Designing a helical minibinder around an arginine on CENP-V/GFA

The most distinctive residue of this site is an arginine at the start of a short helix, just after two glycines. It offers a binder positive charge, while the glycines beside it leave exposed backbone and little side chain to grip. The target is a CENP-V/GFA domain-containing protein from Rhodobium, and the binder is a 67-residue minibinder. Every structure and every outcome described here is computed; nothing has been measured in an assay.

Target sequence: MADEVFCEGGCHCGNVRYRMLKKPLIVHACHCHQCQCISGSAFVMNALVEADAVELTSGTVSSFHFPGTCHTAFFCPDCATHVWSTYTGGRLSACRFVRVGTLDDPDLAPPDVHIFTSSKQAWVPIPEGVPQFPEFYRHKDVWSAESLARMEPYWQRARAGGTA
Starting binder sequence: GEEEERKKLIDKMYKAAQALVKTISDDEDIVYIVMDLFSDELRKFNDGFYLDAYEKIFDFIDKIRKQ

Computed backbone of the complex, before any changes:
């Protein structure tokens, strides 16, 4: 049981609790304009895990689909904490995008990569040695061999059944 | 409107992907090339549309490889 849970998290008010069952595949610091707008911050941090690796353990989540995008936000209906996101279609639908700030210990998930830096606020420094991309990236260029192997069966299922 | 312009751009991207499928076997390489080729046009819209297009191109490739 304990070795099947990587960490726990939840919303600010305590209504929503969840478990993240696996170590993140990768942690993004996303500087895109949408992320800046919806968070009111310079960037957001998402820890990516397999879609079935996040378990709601207490409370309920509400959702909002952002029109004209593939992005759906999941949040606590009581305090509005955005706990995770999903993306429809393609390869991202196999992942759950957990908001790092809602982990009980956010220091477990420092950013592995900075993305959409073309819209980064100028004052924000990016540490030397951390990869950065103006938009997005190829998984094979950035993800560890372990993370790629973890996702291959999920991507195979998406290819086989994603249109049916 | 903006919705029609997005659809026209996606259709152009589908045509590019369809051509590349004939010679490139790695789907992520195809998507990377298509996203780069249309990066200036994509930048005229919001970042949410960028990822929407990214996902649609993968789904399109999956569809045409199944025939």

That arginine is R91 of the target, and the glycines are G89 and G90. In the starting model, binder D27 and D62 form salt bridges with R91, and binder E55 hydrogen-bonds to the backbone of target R91 and L92. Nearby, the target shows a greasy patch (Y87, L92, F116, F136), which meets binder L51, Y50 and Y54 on helix 3. At one edge lie the basic target residues R138 and K140, faced by acids at the start of binder helix 2. Target E135 is an acidic exception, paired with binder R43. Each step below tries one or two mutations on the best design so far.

1. The first step makes two mutations in the starting design, Y32D on helix 2 and L51V on helix 3. Together they are predicted to destabilize the complex strongly, so the start remains the best design so far. D32 still touches target R138, and V51 still touches Y87 and F116. Elsewhere, binder D27 and D62 lose their salt bridges with target R91, and Y54 loses L92. Both new side chains are smaller, which may weaken the fit, but the pair cannot be separated and the contacts do not fully explain so large a drop.

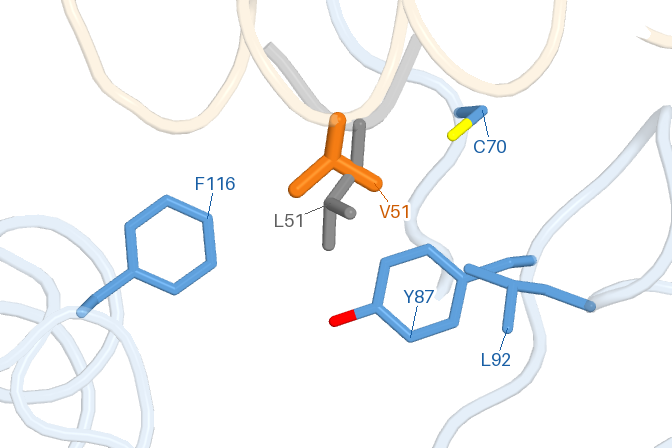
Close-up of L51V beside target residues C70, Y87, L92 and F116, with the old side chain gray, the new one orange and the target's residues blue. Each close-up shows one of several predicted models, with close polar atoms joined by dashes; only those that persist from model to model count as bonds in the text.

2. Step 2 returns to the starting design and makes one mutation, E55L, in the middle of helix 3. Predicted binding is reduced, and the start is kept. E55 lies over target G89, G90 and L92 and hydrogen-bonds to the backbone of R91 and L92. L55 gives up those hydrogen bonds and rests on C70, G89 and L92 instead. A bulky, greasy side chain probably suits this glycine-lined stretch poorly.

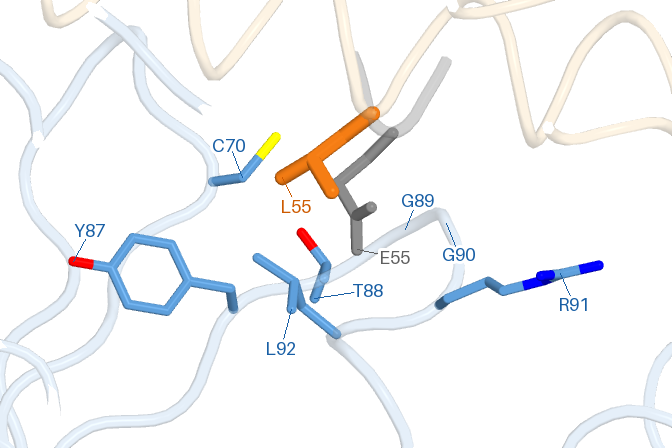
Close-up of E55L with target residues C70, Y87, T88, G89, G90, R91 and L92.

3. The next mutation is D59S, one helical turn further along helix 3. Predicted affinity stays about where it was, and the starting design is still the one to beat. D59 touches target G89 and hydrogen-bonds to the backbone of G90; S59 only grazes G89. The model also loses the salt bridge between binder D62 and target R91, but gains one between binder D27 and target R159. The lost contacts may be offset by new ones, so D59 does not look essential.

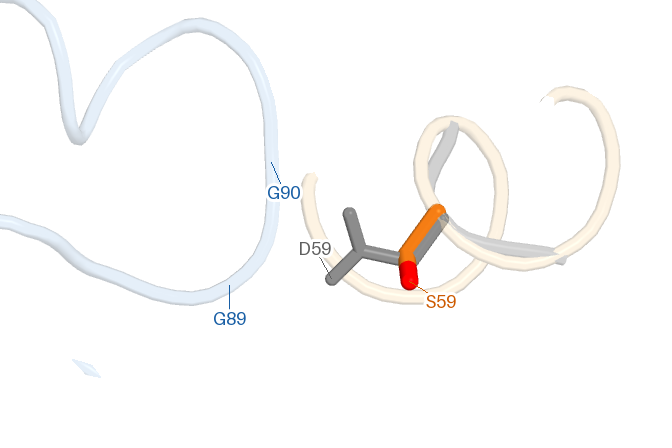
Close-up of D59S with target residues G89 and G90.

4. Step 4 combines S39R, near the end of helix 2, with E55A on helix 3. The pair is predicted to stabilize the complex, and this double mutant becomes the best design so far. S39 has no lasting contact with the target, whereas R39 forms a salt bridge with target E135. A55 keeps only a contact with G89, losing the backbone hydrogen bonds of E55. Binder E28 now pairs with target R91, in place of D27 and D62. The new pairing of opposite charges at E135 plausibly helps, but the step does not show how much each mutation contributes.

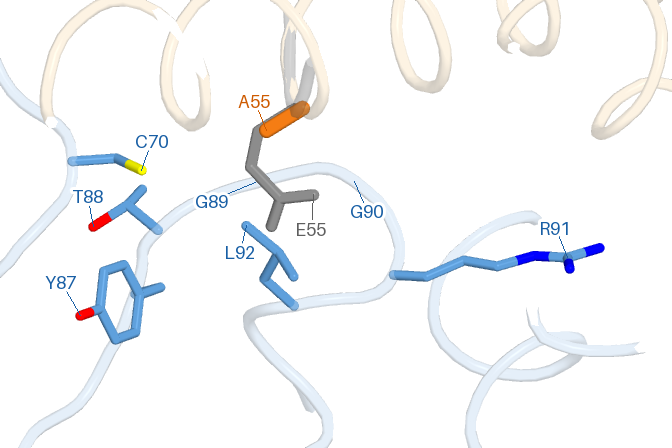
Close-up of E55A with target residues C70, Y87, T88, G89, G90, R91 and L92.

5. With R39 and A55 in place, step 5 tries G48Q, near the start of helix 3. Predicted binding is unchanged, and the mutation is not carried forward. G48 grazes target Q34, T69 and C70; the longer Q48 settles against Q34 and T69. At the same time, neighboring L51 loses its contacts with target F116 and F136. The new polar contacts may simply trade against lost greasy ones.

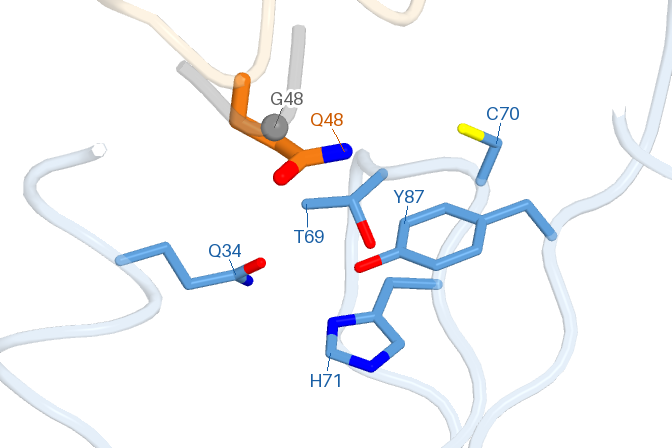
Close-up of G48Q with target residues Q34, T69, C70, H71 and Y87.

6. Step 6 makes a single mutation, D62Y, toward the far end of helix 3. Predicted affinity rises, and Y62 joins R39 and A55 in the best design so far. D62 forms a salt bridge with target R159; Y62 gives that up but lies against both R159 and A158. Binder K66 loses a hydrogen bond to the backbone of R159, while E28 gains one to the backbone of K140. The larger aromatic surface of tyrosine probably outweighs the lost charge pairing here.

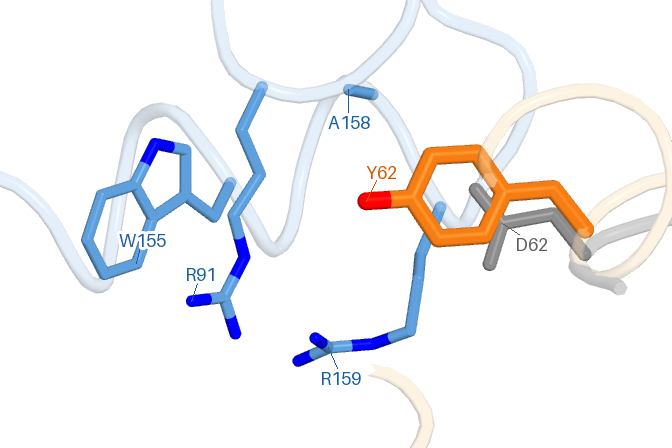
Close-up of D62Y with target residues R91, W155, A158 and R159.

7. Two mutations follow, R6F on helix 1 and A55L on helix 3. They are predicted to destabilize the complex, and the design from step 6 stands. R6 hydrogen-bonds to the backbone of target G68, but F6 finds no stable partner. L55 reaches C70, Y87, G89 and L92, many more residues than A55 does. Leucine also did poorly at 55 in step 2, so its bulk is a likely part of the problem, although this pair does not isolate it.

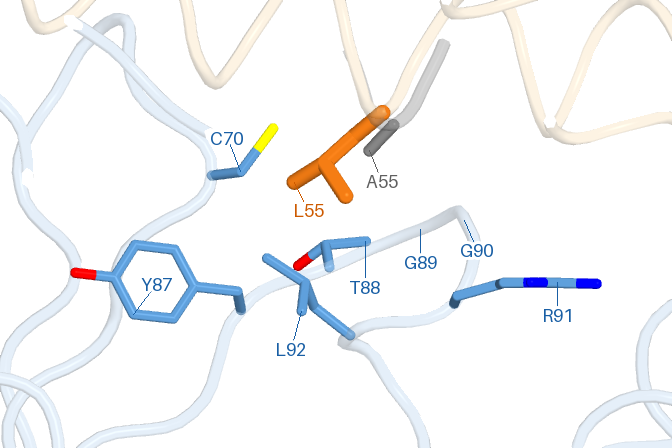
Close-up of A55L with target residues C70, Y87, T88, G89, G90, R91 and L92.

8. Position 6 changes again in step 8, this time as R6W, together with D26S in the loop before helix 2. The complex is predicted to be about as stable as before, and neither mutation is kept. W6 makes no lasting contact, so the hydrogen bond to target G68 is gone, and S26 loses the salt bridge of D26 with target K140. Small gains appear elsewhere, with binder F49 touching G68 and Y62 touching G90. Neither lost contact seems indispensable on its own, though the two effects could also be offsetting each other.

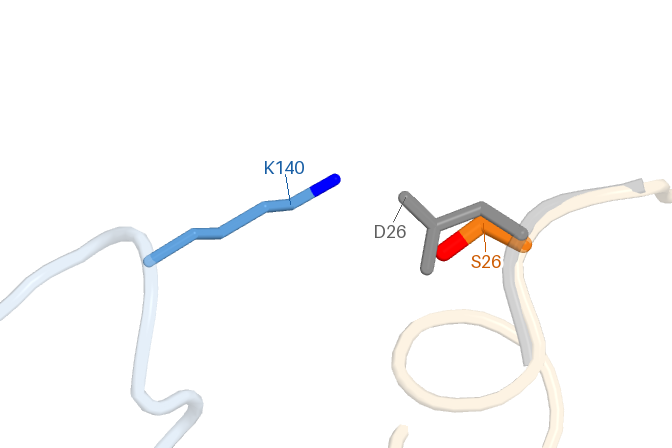
Close-up of D26S with target residue K140.

9. On helix 3, step 9 swaps an aromatic side chain for a flexible one with Y54M. No real change in affinity is predicted, and Y54 stays. Both side chains rest on target L92 and F136, though binder E28 loses its packing against R91. Methionine is also large and mostly nonpolar, which probably lets it serve this greasy patch equally well.

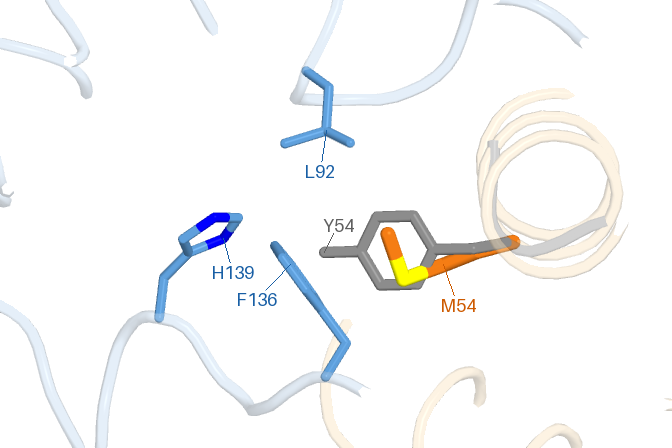
Close-up of Y54M with target residues L92, F136 and H139.

10. The mutation F58Y, also on helix 3, adds only a hydroxyl group. Predicted binding is again level, and F58 is retained. Phenylalanine and tyrosine alike lie against target G90 and R91, and the hydroxyl picks up no new partner. The shared aromatic ring probably does most of the work.

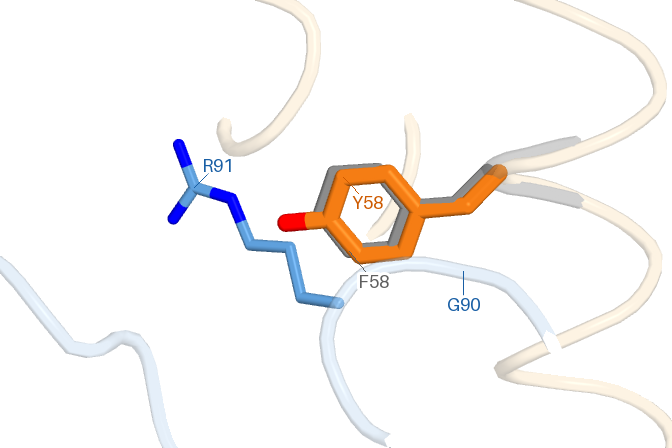
Close-up of F58Y with target residues G90 and R91.

11. Step 11 makes the mutation D29A, near the start of helix 2. It is predicted to destabilize the complex, so D29 remains. D29 forms salt bridges with both R138 and K140 of the target, while A29 merely brushes R138. As this is a single mutation with no other contact changes, the lost negative charge opposite two basic residues is the natural explanation.

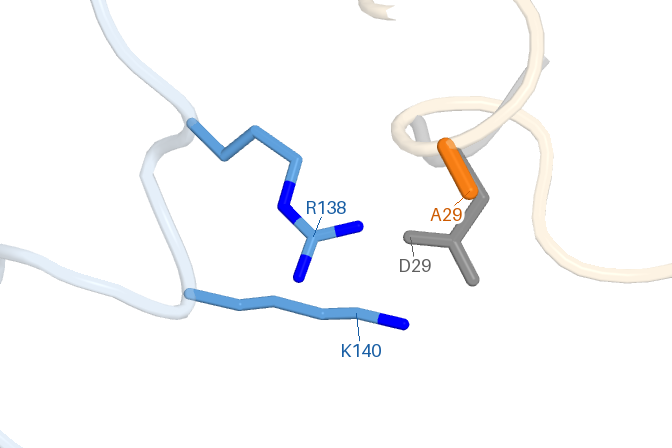
Close-up of D29A with target residues R138 and K140.

12. A little earlier in the chain, step 12 pairs D26G in the loop with D27V at the start of helix 2. Predicted affinity falls, and both aspartates are kept. G26 loses the salt bridge with target K140, and V27 loses a marginal contact with R159. Binder E28 and L51 also give up contacts with target R91 and F136. Since D26S was tolerated alongside R6W, removing two negative charges at once from a basic edge may be what costs here, but neither mutation is tested alone.

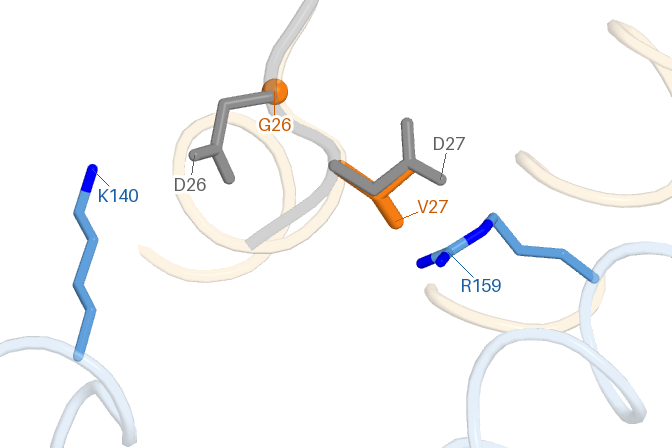
Close-up of D26G and D27V with target residues K140 and R159.

13. F49I, on helix 3, comes next. The prediction shows no meaningful difference, and F49 is left in place. F49 only skims target G68 and T69, and I49 has no lasting contact at all, so there is little to lose. The salt bridge between binder R39 and target E135 also disappears in this model without a visible penalty, a reason not to lean too heavily on that one contact.

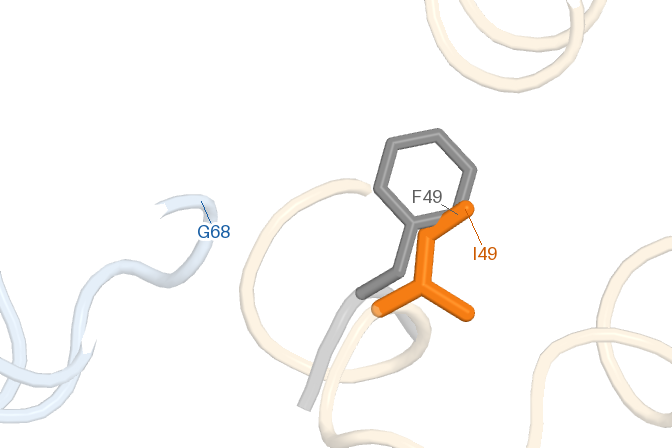
Close-up of F49I with target residue G68.

14. The same position is tried as F49Y. Predicted stability holds steady, and the best design so far is unaltered. Y49 skims G68 and T69 just as F49 does. With isoleucine and tyrosine both tolerated, this position is probably too peripheral for side-chain chemistry to matter much.

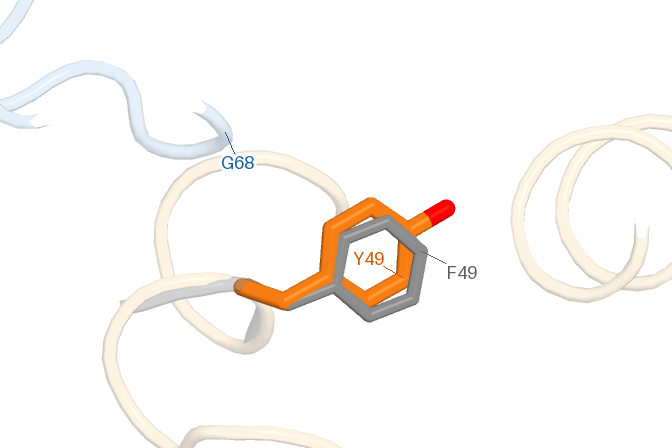
Close-up of F49Y with target residue G68.

15. Step 15 returns to position 55 with A55N. Predicted binding neither improves nor worsens, and A55 is kept. N55 hydrogen-bonds to the backbone of target T88, G89, R91 and L92 and touches G89, G90 and L92, yet binder E28 loses its packing on R91. The polar side chain fits, but its added hydrogen bonds bring no predicted gain, perhaps because polar groups must give up water to form them.

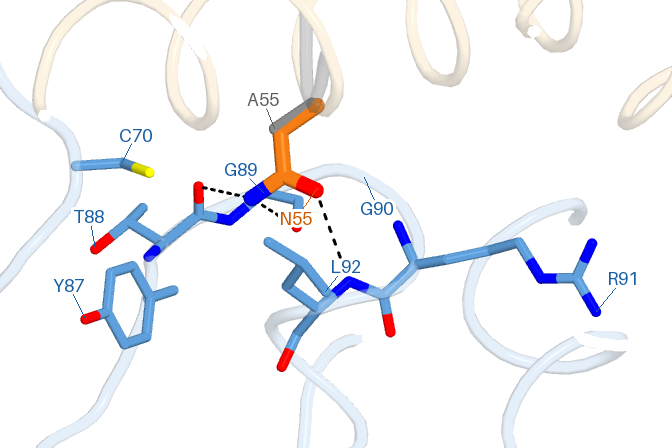
Close-up of A55N with target residues C70, Y87, T88, G89, G90, R91 and L92.

16. Within helix 3, step 16 introduces a proline with D52P. The predicted affinity is essentially the same, and D52 stays. Both residues sit against target T69 and C70, so the local contact survives, while L51 loses F136. The charge of D52 has no charged partner in the model, which may be why it can go. Proline often disrupts helices, so this neutral result deserves caution.

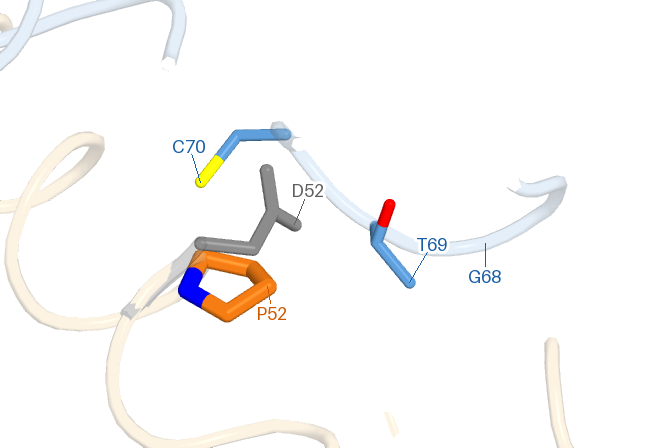
Close-up of D52P with target residues G68, T69 and C70.

17. Step 17 joins two enlargements on helix 3, Y50W and A55M. The pair is predicted to destabilize the complex severely, and it is not adopted. W50 keeps target F116 and E135 and adds F136; M55 reaches Y87, G89, G90 and L92. Meanwhile L51 loses L92 and F136, and E28 loses R91. The added bulk may push neighboring contacts out of place, but the step cannot say which mutation is responsible.

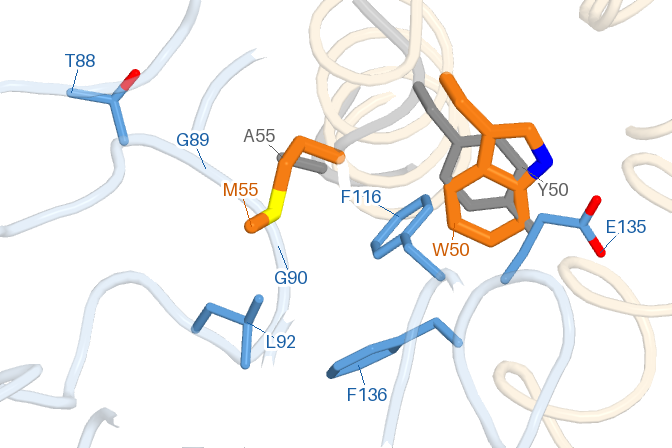
Close-up of Y50W and A55M with target residues T88, G89, G90, L92, F116, E135 and F136.

The best design overall is therefore the one reached at step 6, carrying S39R, E55A and D62Y. Its binding is predicted to be better than the start's, and its modelled interface is a confident one.

Final binder sequence: GEEEERKKLIDKMYKAAQALVKTISDDEDIVYIVMDLFRDELRKFNDGFYLDAYAKIFDFIYKIRKQ

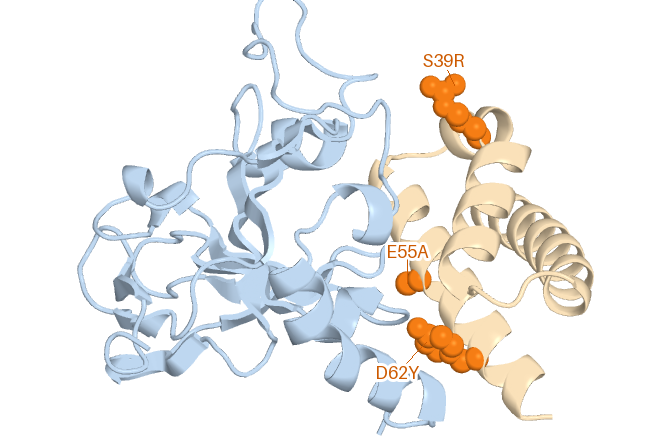
The whole final complex, with the target pale blue, the binder pale orange and the side chains that differ from the start shown as orange spheres.

What does this target want from a binder? The predictions favor negative charge at the start of helix 2, facing target R138, H139 and K140. D29 has the clearest support, since its loss alone is costly. E28 makes many contacts there and with R91 but is never tested, and D26 and D27 are best not removed together. Opposite E135 the charge should reverse: R43 and R39 both suit it, though R39's own share of the gain is unproven.

Along helix 3, the greasy patch calls for nonpolar or aromatic side chains at 50, 51 and 54. Methionine can replace Y54, while changes at 50 and 51 appear only within pairs that fare very badly. An aromatic ring works at 58, and tyrosine at 62 is the one single mutation with a predicted gain. Beside the glycines, position 55 accepts alanine or asparagine; leucine is unfavorable alone, and both leucine and methionine appear in losing pairs, so large greasy side chains are best avoided there. Positions 48, 49, 52 and 59 look tolerant, and so may position 6. The broader lesson is that more contacts do not guarantee better predicted binding: charge and size have to suit the spot.